The starting design was a 65-residue minibinder, two helices joined by a loop, lying against an SCP2 domain-containing protein from an Actinomycetes bacterium. Every structure and binding effect described here was computed, and none was measured.

Target: MAIPFSIPAPMVRVRRQVARVLSSPRTKSLLGRMRWLPPGPVIRILPWVFDPTAGGTSTGSLVIHVEGTGGGYWVLDVTATGAAVRRGDAAAFDAADCTLECDRDAWHRLVTGEITGMKGFMDGDVRLAGNFGLALRLDACFA

Starting design: MKKEEKKKKLKEVLKEYDIMKILMKEIMKIAKEEAKEDDEINLEELEAFFEFTLKQYKKEIEALQ

Computed backbone of the complex, before any changes:
């Protein structure tokens, strides 16, 4: 039983404001000081920073699996106009159109901008499989 | 049993709710500074977004009780 976390499509102005604040150096510095922060809260606000015009047009399910204490599975359901997030599990991971796996340290480094998704993938810190177009759309949220 | 699964999920969601409140308060402090130089930032709309997000957590919590 999962309750989706999604934004009504007409709130584009609010999304831009959230993205502008979250991408600022002040916010990245704050997140860098909160290394104790589990992934759930950040993942749950991803739909608010999701830009449907960036990163291409792929649609489907992207499952994020963060390993370690406080980790777990989250499903990001990506459409042409936005995204929604819900708690997932291993079954959702196996059924996903795209999967992203990392430990909490790598997740934190992605969120703070210490590494890009591409560098994390190339270095083996972030494991991606399936429809990489979905991964590109997610990566655009951290730009 | 569904009841025990609900109790476990409730503990997880309650912890996330508490953490989200802390994060939102800190982000609002940053937003106040960013708004001084960025006319596109409307603090009242941003606060409404955070209240909406907390309301969704409350709905999930109620559904698990």
């Amino acid at each position: 039983m999962a309750i989706p976390f999604s934004i009504p499509a007409p709130m584009v102005r609010v999304r831009r404001q959230v993205a502008r604040v979250l991408s600022s150096p002040r916010t990245k510095s704050l997140l860098g000081r909160m290394r104790w922060l589990p992934p759930g809260p950040v993942i749950r606000i991803l739909p608010w920073v999701f830009d449907p015009t960036a990163g291409g047009t792929s649609t489907g399910s992207l499952v994020i699996h963060v390993e370690g204490t406080g980790g777990g599975y989250w499903v990001l359901d990506v459409t042409a106009t936005g995204a929604a997030v819900r708690r997932g599990d291993a079954a959702a991971f196996d059924a996903a159109d795209c999967t992203l796996e990392c430990d909490r340290d790598a997740w934190h480094r992605l969120v703070t901008g210490e590494i890009t998704g591409m560098k994390g993938f190339m270095d083996g810190d972030v494991r991606l499989a399936g429809n990489f177009g979905l991964a590109l759309r997610l990566d655009a949220c951290f730009a | 049993m569904k009841k025990e699964e609900k109790k476990k999920k409730l503990k997880e969601v309650l912890k996330e709710y508490d953490i989200m409140k802390i994060l939102m308060k800190e982000i609002m402090k940053i937003a106040k500074e960013e708004a001084k130089e960025d006319d596109e930032i409307n603090l009242e709309e941003l606060e409404a977004f955070f209240e909406f997000t907390l309301k969704q957590y409350k709905k999930e919590i109620e559904a698990l009780q």

The binder's first helix laid Ile19, Met20, Leu23 and Ile27 along a greasy target surface that included Leu22, Met34, Pro41 and Ile45. Its second helix brought Phe49 and Phe52 against the target's Trp48, and Tyr57 against the target's Phe5. Around the edges, acidic binder residues paired with target arginines, among them Arg20, Arg26, Arg44 and Arg87.

## Design 1: F52Q

F52Q, in the second helix, was predicted to leave binding about the same. Glutamine gave up the ring's contact with the target's Trp48, while binder Gln56 gained a hydrogen bond to the target's Ser6 backbone, perhaps compensating. The starting design stayed.

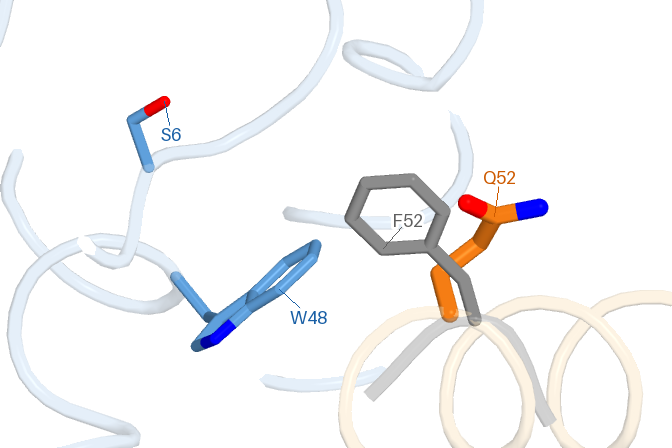
F52Q near target Ser6 and Trp48, with the old side chain gray, the new one orange and target residues blue. In every panel, a dashed line is a polar contact in that particular model; the description keeps to bonds found in a majority of the models.

## Design 2: K9L/I27F/L46M

With K9L/I27F/L46M, the binder was predicted to bind more tightly. In the first helix, Leu9 reached the target's Arg87, and Phe27 spread beyond target Leu22 to Leu30 and Ile45. In the second, Met46 added the target's Val21. Broader hydrophobic coverage probably helped, though no substitution was tested alone. All three were carried forward.

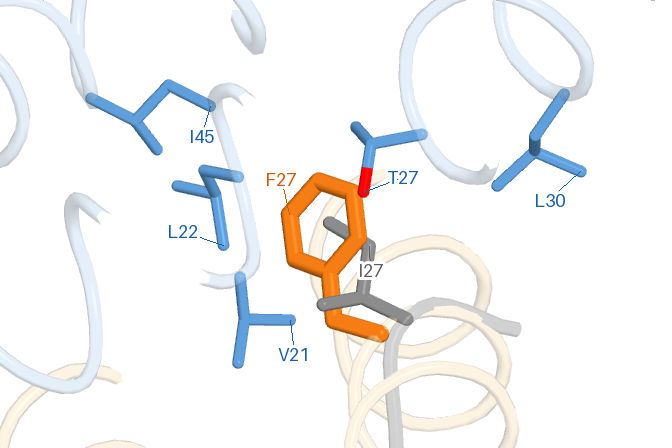
I27F among target Val21, Leu22, Thr27, Leu30 and Ile45.

## Design 3: F52H

F52H was predicted to be tolerated, without gain, and was not kept. Binder Phe52 had by now settled against the target's Pro8, whereas histidine found no lasting partner. Again the phenyl ring seemed dispensable.

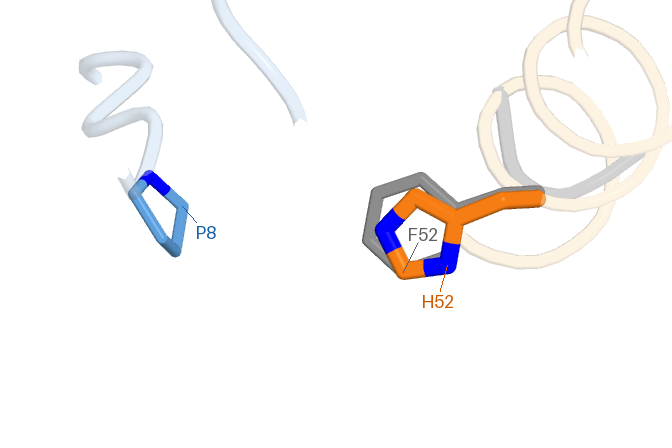
F52H beside target Pro8.

## Design 4: E16K/F49L/F52N/A63T

E16K/F49L/F52N/A63T was computed to be highly unfavorable and was discarded. The binder could not be placed reliably, so only the old contacts offer clues. Lysine reversed the charge that had paired with the target's Arg87, and leucine replaced a ring nestled among target Val14, Val18 and Trp48. Either could have mattered more than position 52, which had tolerated polar residues, or position 63, which had lacked a stable contact.

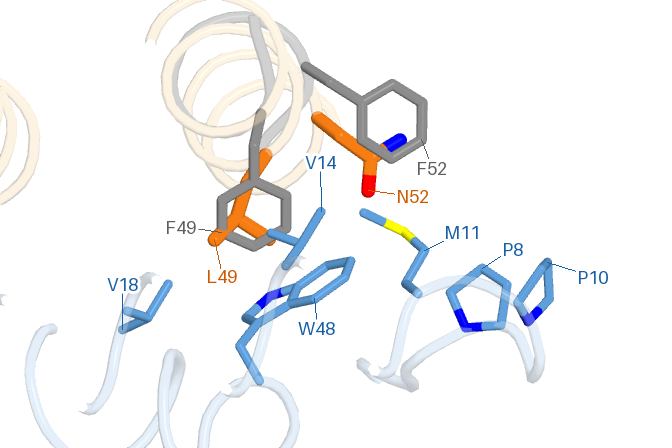
F49L/F52N with target Pro8, Pro10, Met11, Val14, Val18 and Trp48.

## Design 5: D39E/E40G/F52H/T53M

D39E/E40G/F52H/T53M was predicted to boost binding and became the best design so far. Where Thr53 had touched the target's Trp48, the longer methionine reached Phe5, Arg44 and Ile45. Binder His52 hydrogen-bonded to the target's Ser6 backbone and met Pro8 and Met11. In the binder's loop, Glu39 stayed free and Gly40 surrendered a salt bridge to target Arg20. Since F52H alone had been neutral, the gain presumably needed at least one of its companions.

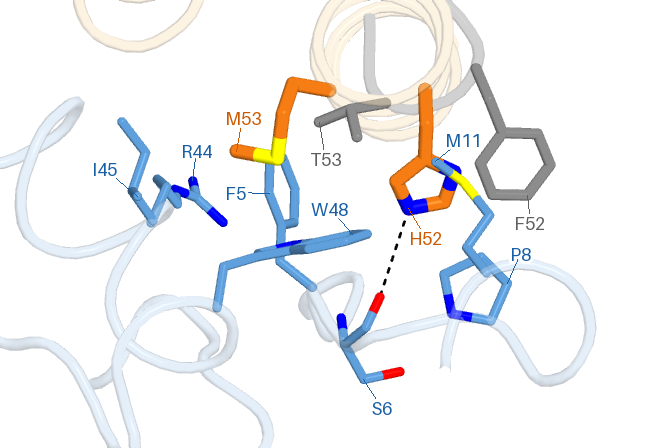
F52H/T53M with target Phe5, Ser6, Pro8, Met11, Arg44, Ile45 and Trp48.

## Design 6: E34L

Predicted binding hardly moved with E34L, late in the first helix, and it was set aside. Leucine lost the salt bridge to the target's Arg26 but still leaned on that residue and added Val21, possibly an even trade of charge pairing for hydrophobic contact.

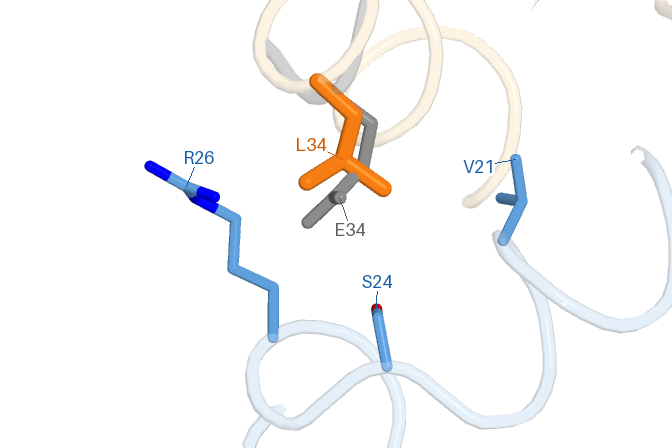
E34L near target Val21, Ser24 and Arg26.

## Design 7: I41V

The loop substitution I41V was computed to be neutral. The shorter valine let go of the target's Gln17 but held Val21, suggesting that a smaller hydrophobic group sufficed here. Isoleucine stayed.

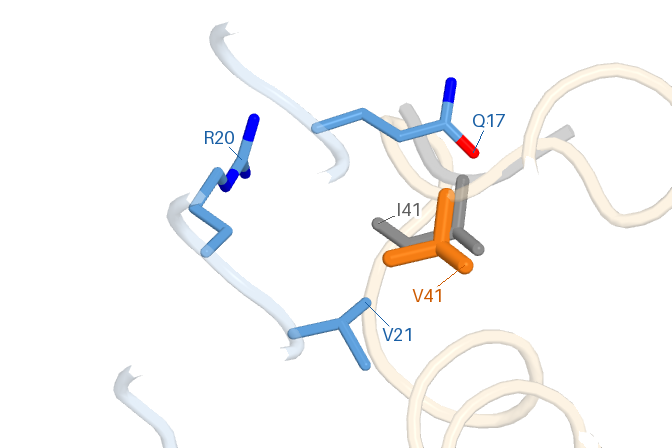
I41V near target Gln17, Arg20 and Val21.

## Design 8: F50R

F50R, in the second helix, was predicted to be advantageous and was carried forward. Neither side chain consistently touched the target, so direct contacts do not explain this. Elsewhere, binder Phe27 shifted onto the target's Val18 and Val21, while binder Glu12 and Glu16 lost salt bridges to target Arg87. The effect may have come indirectly, through how the helices sat.

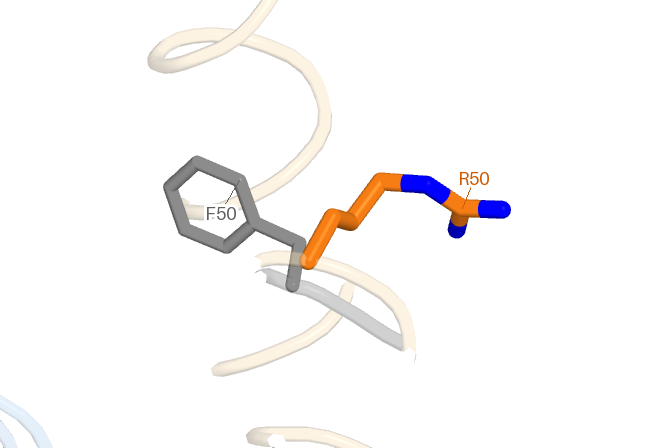
F50R, with no target residue close enough to draw.

## Design 9: F27L/E33L/Q56Y

The F27L/E33L/Q56Y design was predicted to bind more weakly than the best design so far and was dropped. Leu27 lost the ring's contacts with target Val18 and Val21, while Leu33 remained against target Arg26. Tyr56 hydrogen-bonded to the target's Ser6 but lost glutamine's bond to the Pro4 backbone. Binder Leu23 also left the target's Met34 and Leu37, so a looser first helix is one plausible cause.

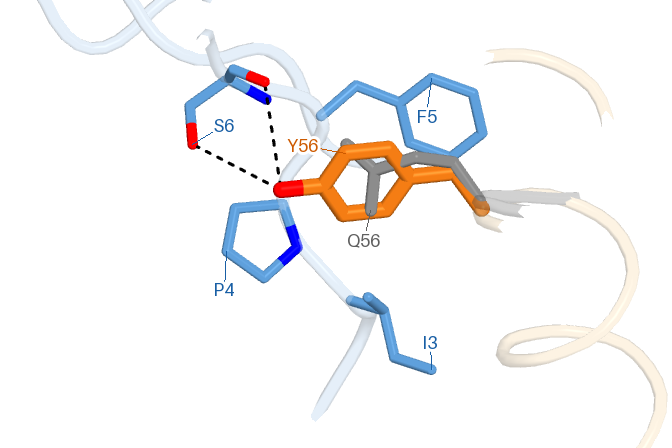
Q56Y alongside target Ile3, Pro4, Phe5 and Ser6.

## Design 10: E16D/E37N/E45R

E16D/E37N/E45R was predicted to diminish binding sharply and was rejected. The three glutamates had engaged the target's Arg44, Arg26 and Gln17, respectively. Now the binder sat differently, with Asp16 paired to target Arg20 and Arg45 against target Trp36. Shortening one acid, neutralizing another and reversing the third probably spoiled the match to this arginine-rich surface.

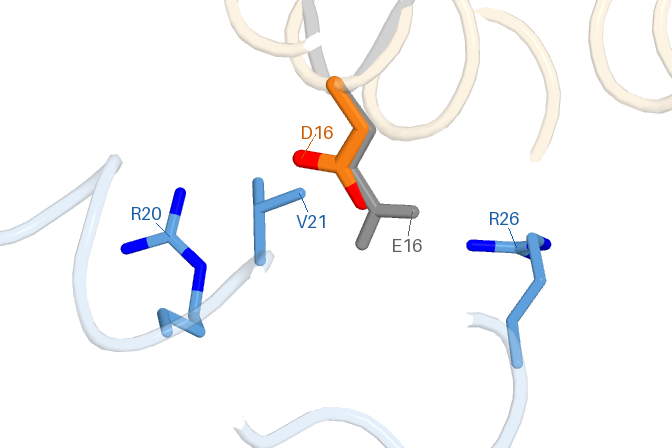
E16D with target Arg20, Val21 and Arg26, the old binder laid onto the new pose.

## Design 11: E37L/N42H/M53E/Y57M

E37L/N42H/M53E/Y57M was computed to be unfavorable and was not kept. The binder repositioned: Leu37 lacked the old salt bridge to target Arg26, and His42 the backbone hydrogen bond with target Gln17. Binder positions 53 and 57 left the target's Phe5 and Arg44, with Glu53 finding target Arg33. A charge may fit poorly where methionine had lain, though the other substitutions could share the blame.

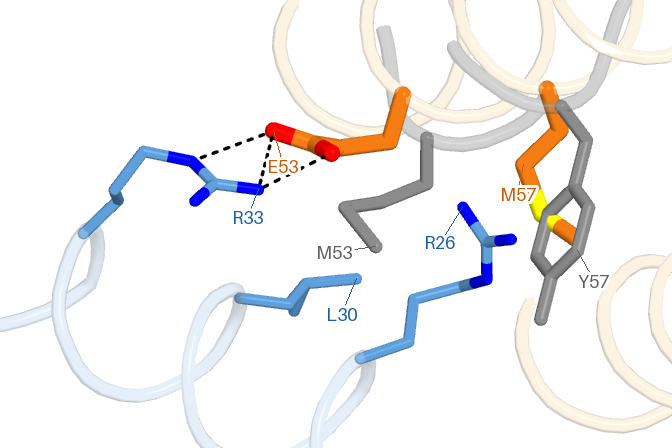
M53E/Y57M with target Arg26, Leu30 and Arg33, the old binder laid onto the new pose.

## Design 12: L64I

Near the binder's C-terminus, L64I made no real difference to predicted binding. Both isomers only grazed the target's Arg87, so branching probably mattered little. Leucine remained.

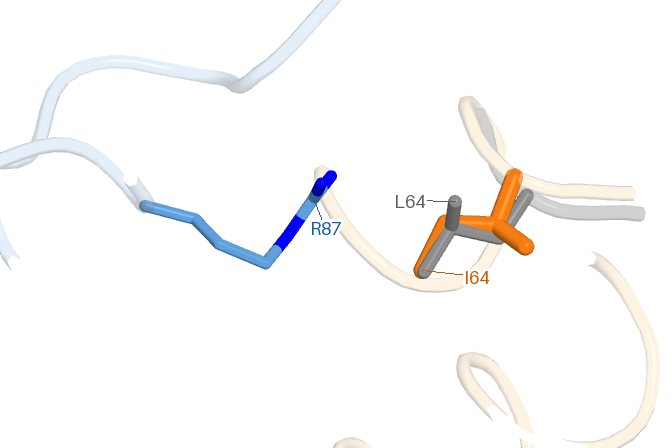
L64I near target Arg87.

## Design 13: A31R/G40Y/M46I/F49P

A31R/G40Y/M46I/F49P was predicted to be damaging and went no further. Arg31 brought positive charge near the target's Arg20, and Tyr40 lost glycine's backbone hydrogen bond to that same residue. Pro49 abandoned the target's Val18 and Trp48, although binder Ile46 picked up the tryptophan. Charge repulsion, the missing ring and proline's tendency to break helices could each have contributed.

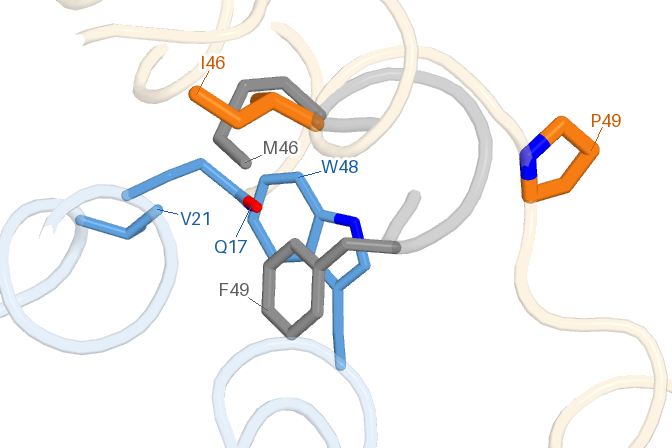
M46I/F49P with target Gln17, Val21 and Trp48, the old binder laid onto the new pose.

## Design 14: E45S

E45S, early in the second helix, was predicted to be tolerated but brought no advantage, so glutamate stayed. Serine kept the contact with the target's Val14 and lost the hydrogen bond to Gln17, which apparently was not essential.

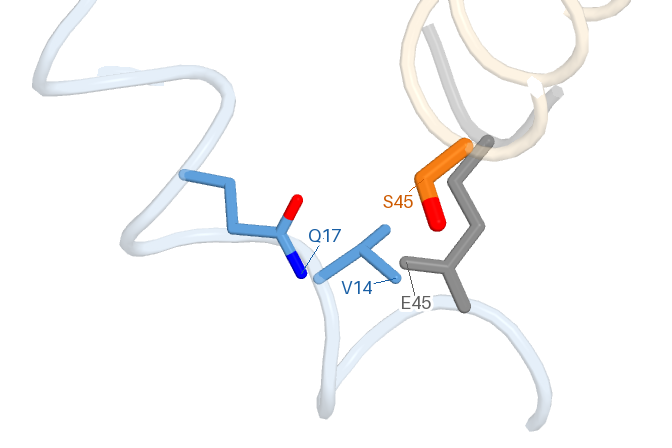
E45S near target Val14 and Gln17.

## Design 15: L9R

With L9R, predicted binding was essentially unchanged, and leucine was retained. Arginine lay against the target's Arg87 despite their like charges. Binder Glu12 gained a salt bridge to that residue as binder Glu60 lost one, suggesting an edge able to rearrange.

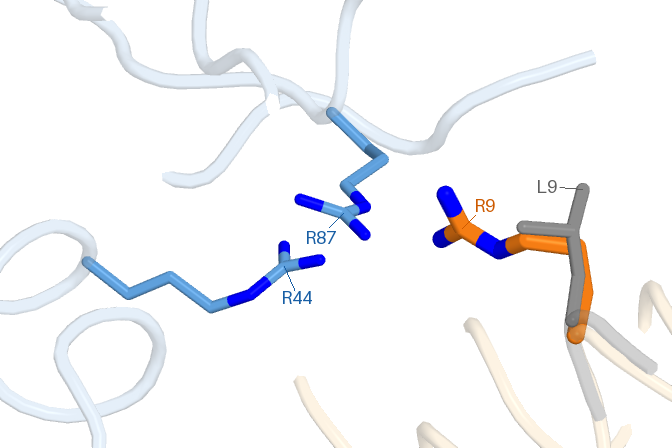
L9R near target Arg44 and Arg87.

## Design 16: D38N

D38N, in the loop, was computed to be neutral and was not adopted. The salt bridge to the target's Arg20 became a hydrogen bond, and binder Gly40 lost its own bond to that arginine. An uncharged polar partner seemed enough here.

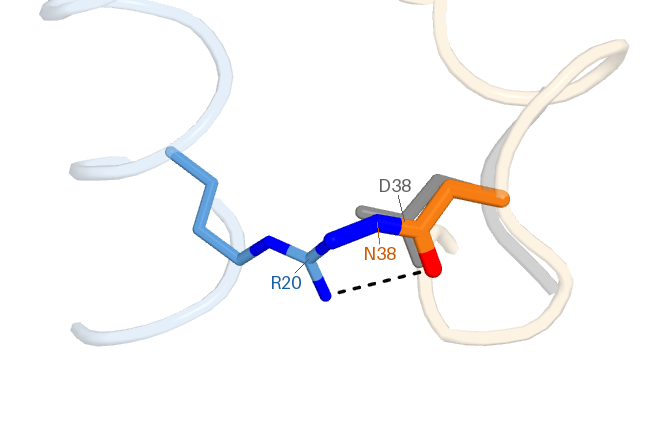
D38N beside target Arg20.

## Design 17: E45M/A48R/M53Q

The E45M/A48R/M53Q design was predicted to bind far more weakly and was discarded. In a changed pose, Met45 met the target's Trp36, Arg48 had no lasting partner, and Gln53 lay on target Leu30, having left Phe5, Arg44 and Ile45. As in design 11, a polar replacement for Met53 accompanied a displaced binder, though neither design isolated it.

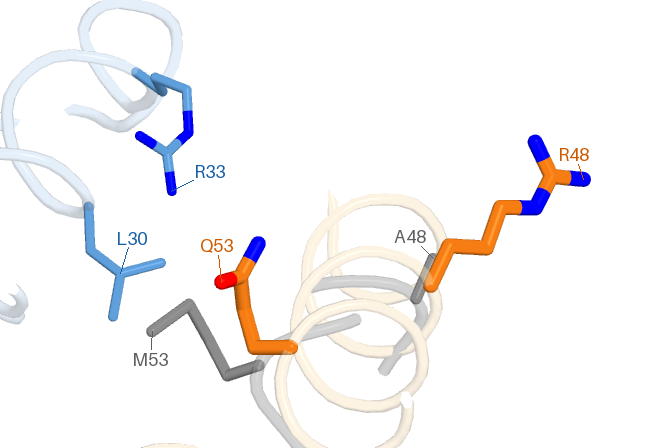
A48R/M53Q with target Leu30 and Arg33, the old binder laid onto the new pose.

## Design 18: L64F

L64F was predicted neither to boost nor to diminish binding and was not kept. Even the larger ring only brushed the target's Arg87, while binder Leu9 lost touch with that residue. Position 64 appeared to be peripheral.

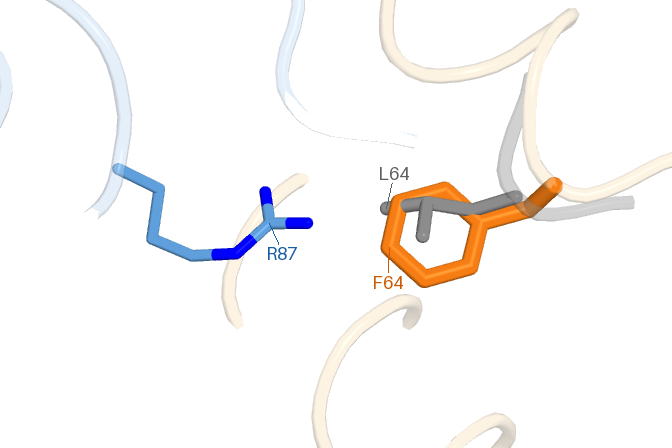
L64F near target Arg87.

## What the target wants

The best design overall was design 8, carrying K9L/I27F/D39E/E40G/L46M/F50R/F52H/T53M. It was predicted to bind far more tightly than the start, with a confidently modelled interface.

Final design: MKKEEKKKLLKEVLKEYDIMKILMKEFMKIAKEEAKEDEGINLEEMEAFREHMLKQYKKEIEALQ

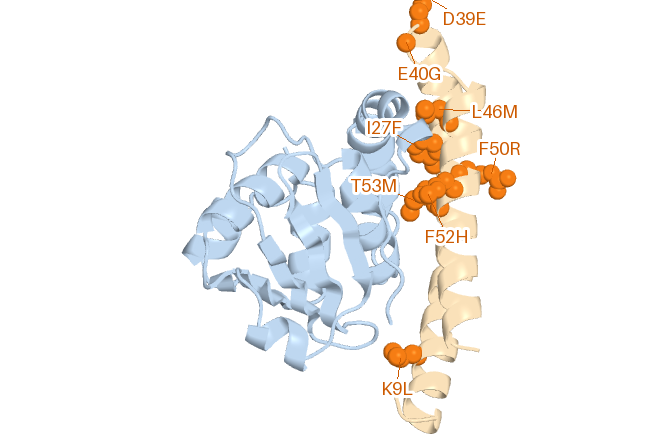
The final complex, with the target pale blue, the binder pale orange and side chains that differ from the start as orange spheres.

The predictions favored a broad hydrophobic face. On the binder's first helix, that meant Ile19, Met20, Leu23 and Ile30, plus an aromatic ring at 27 over the target's Val18, Val21 and Leu22. On the second, it meant Met46 and Phe49 around target Val18, and Met53 and Tyr57 against target Phe5 and Arg44, with binder His52 and Gln56 hydrogen-bonding to the backbone of the target's N-terminal loop. Most of these preferences were inferred from contacts or grouped substitutions. Only arginine at 50, outside the interface, improved predicted binding alone.

Around the rim, the predictions favored keeping acids at binder positions 16, 37 and 60, facing target arginines, although those at 34, 38 and 45 could each be given up. Positions 9, 41, 52 and 64 were also forgiving. The changes to avoid, all seen only in combinations, were disturbing several acids together, reversing the charge at 16 or 45, placing a positive charge beside the target's Arg20, removing the rings at 27 or 49, replacing Met53 with a polar residue, and putting proline in the second helix.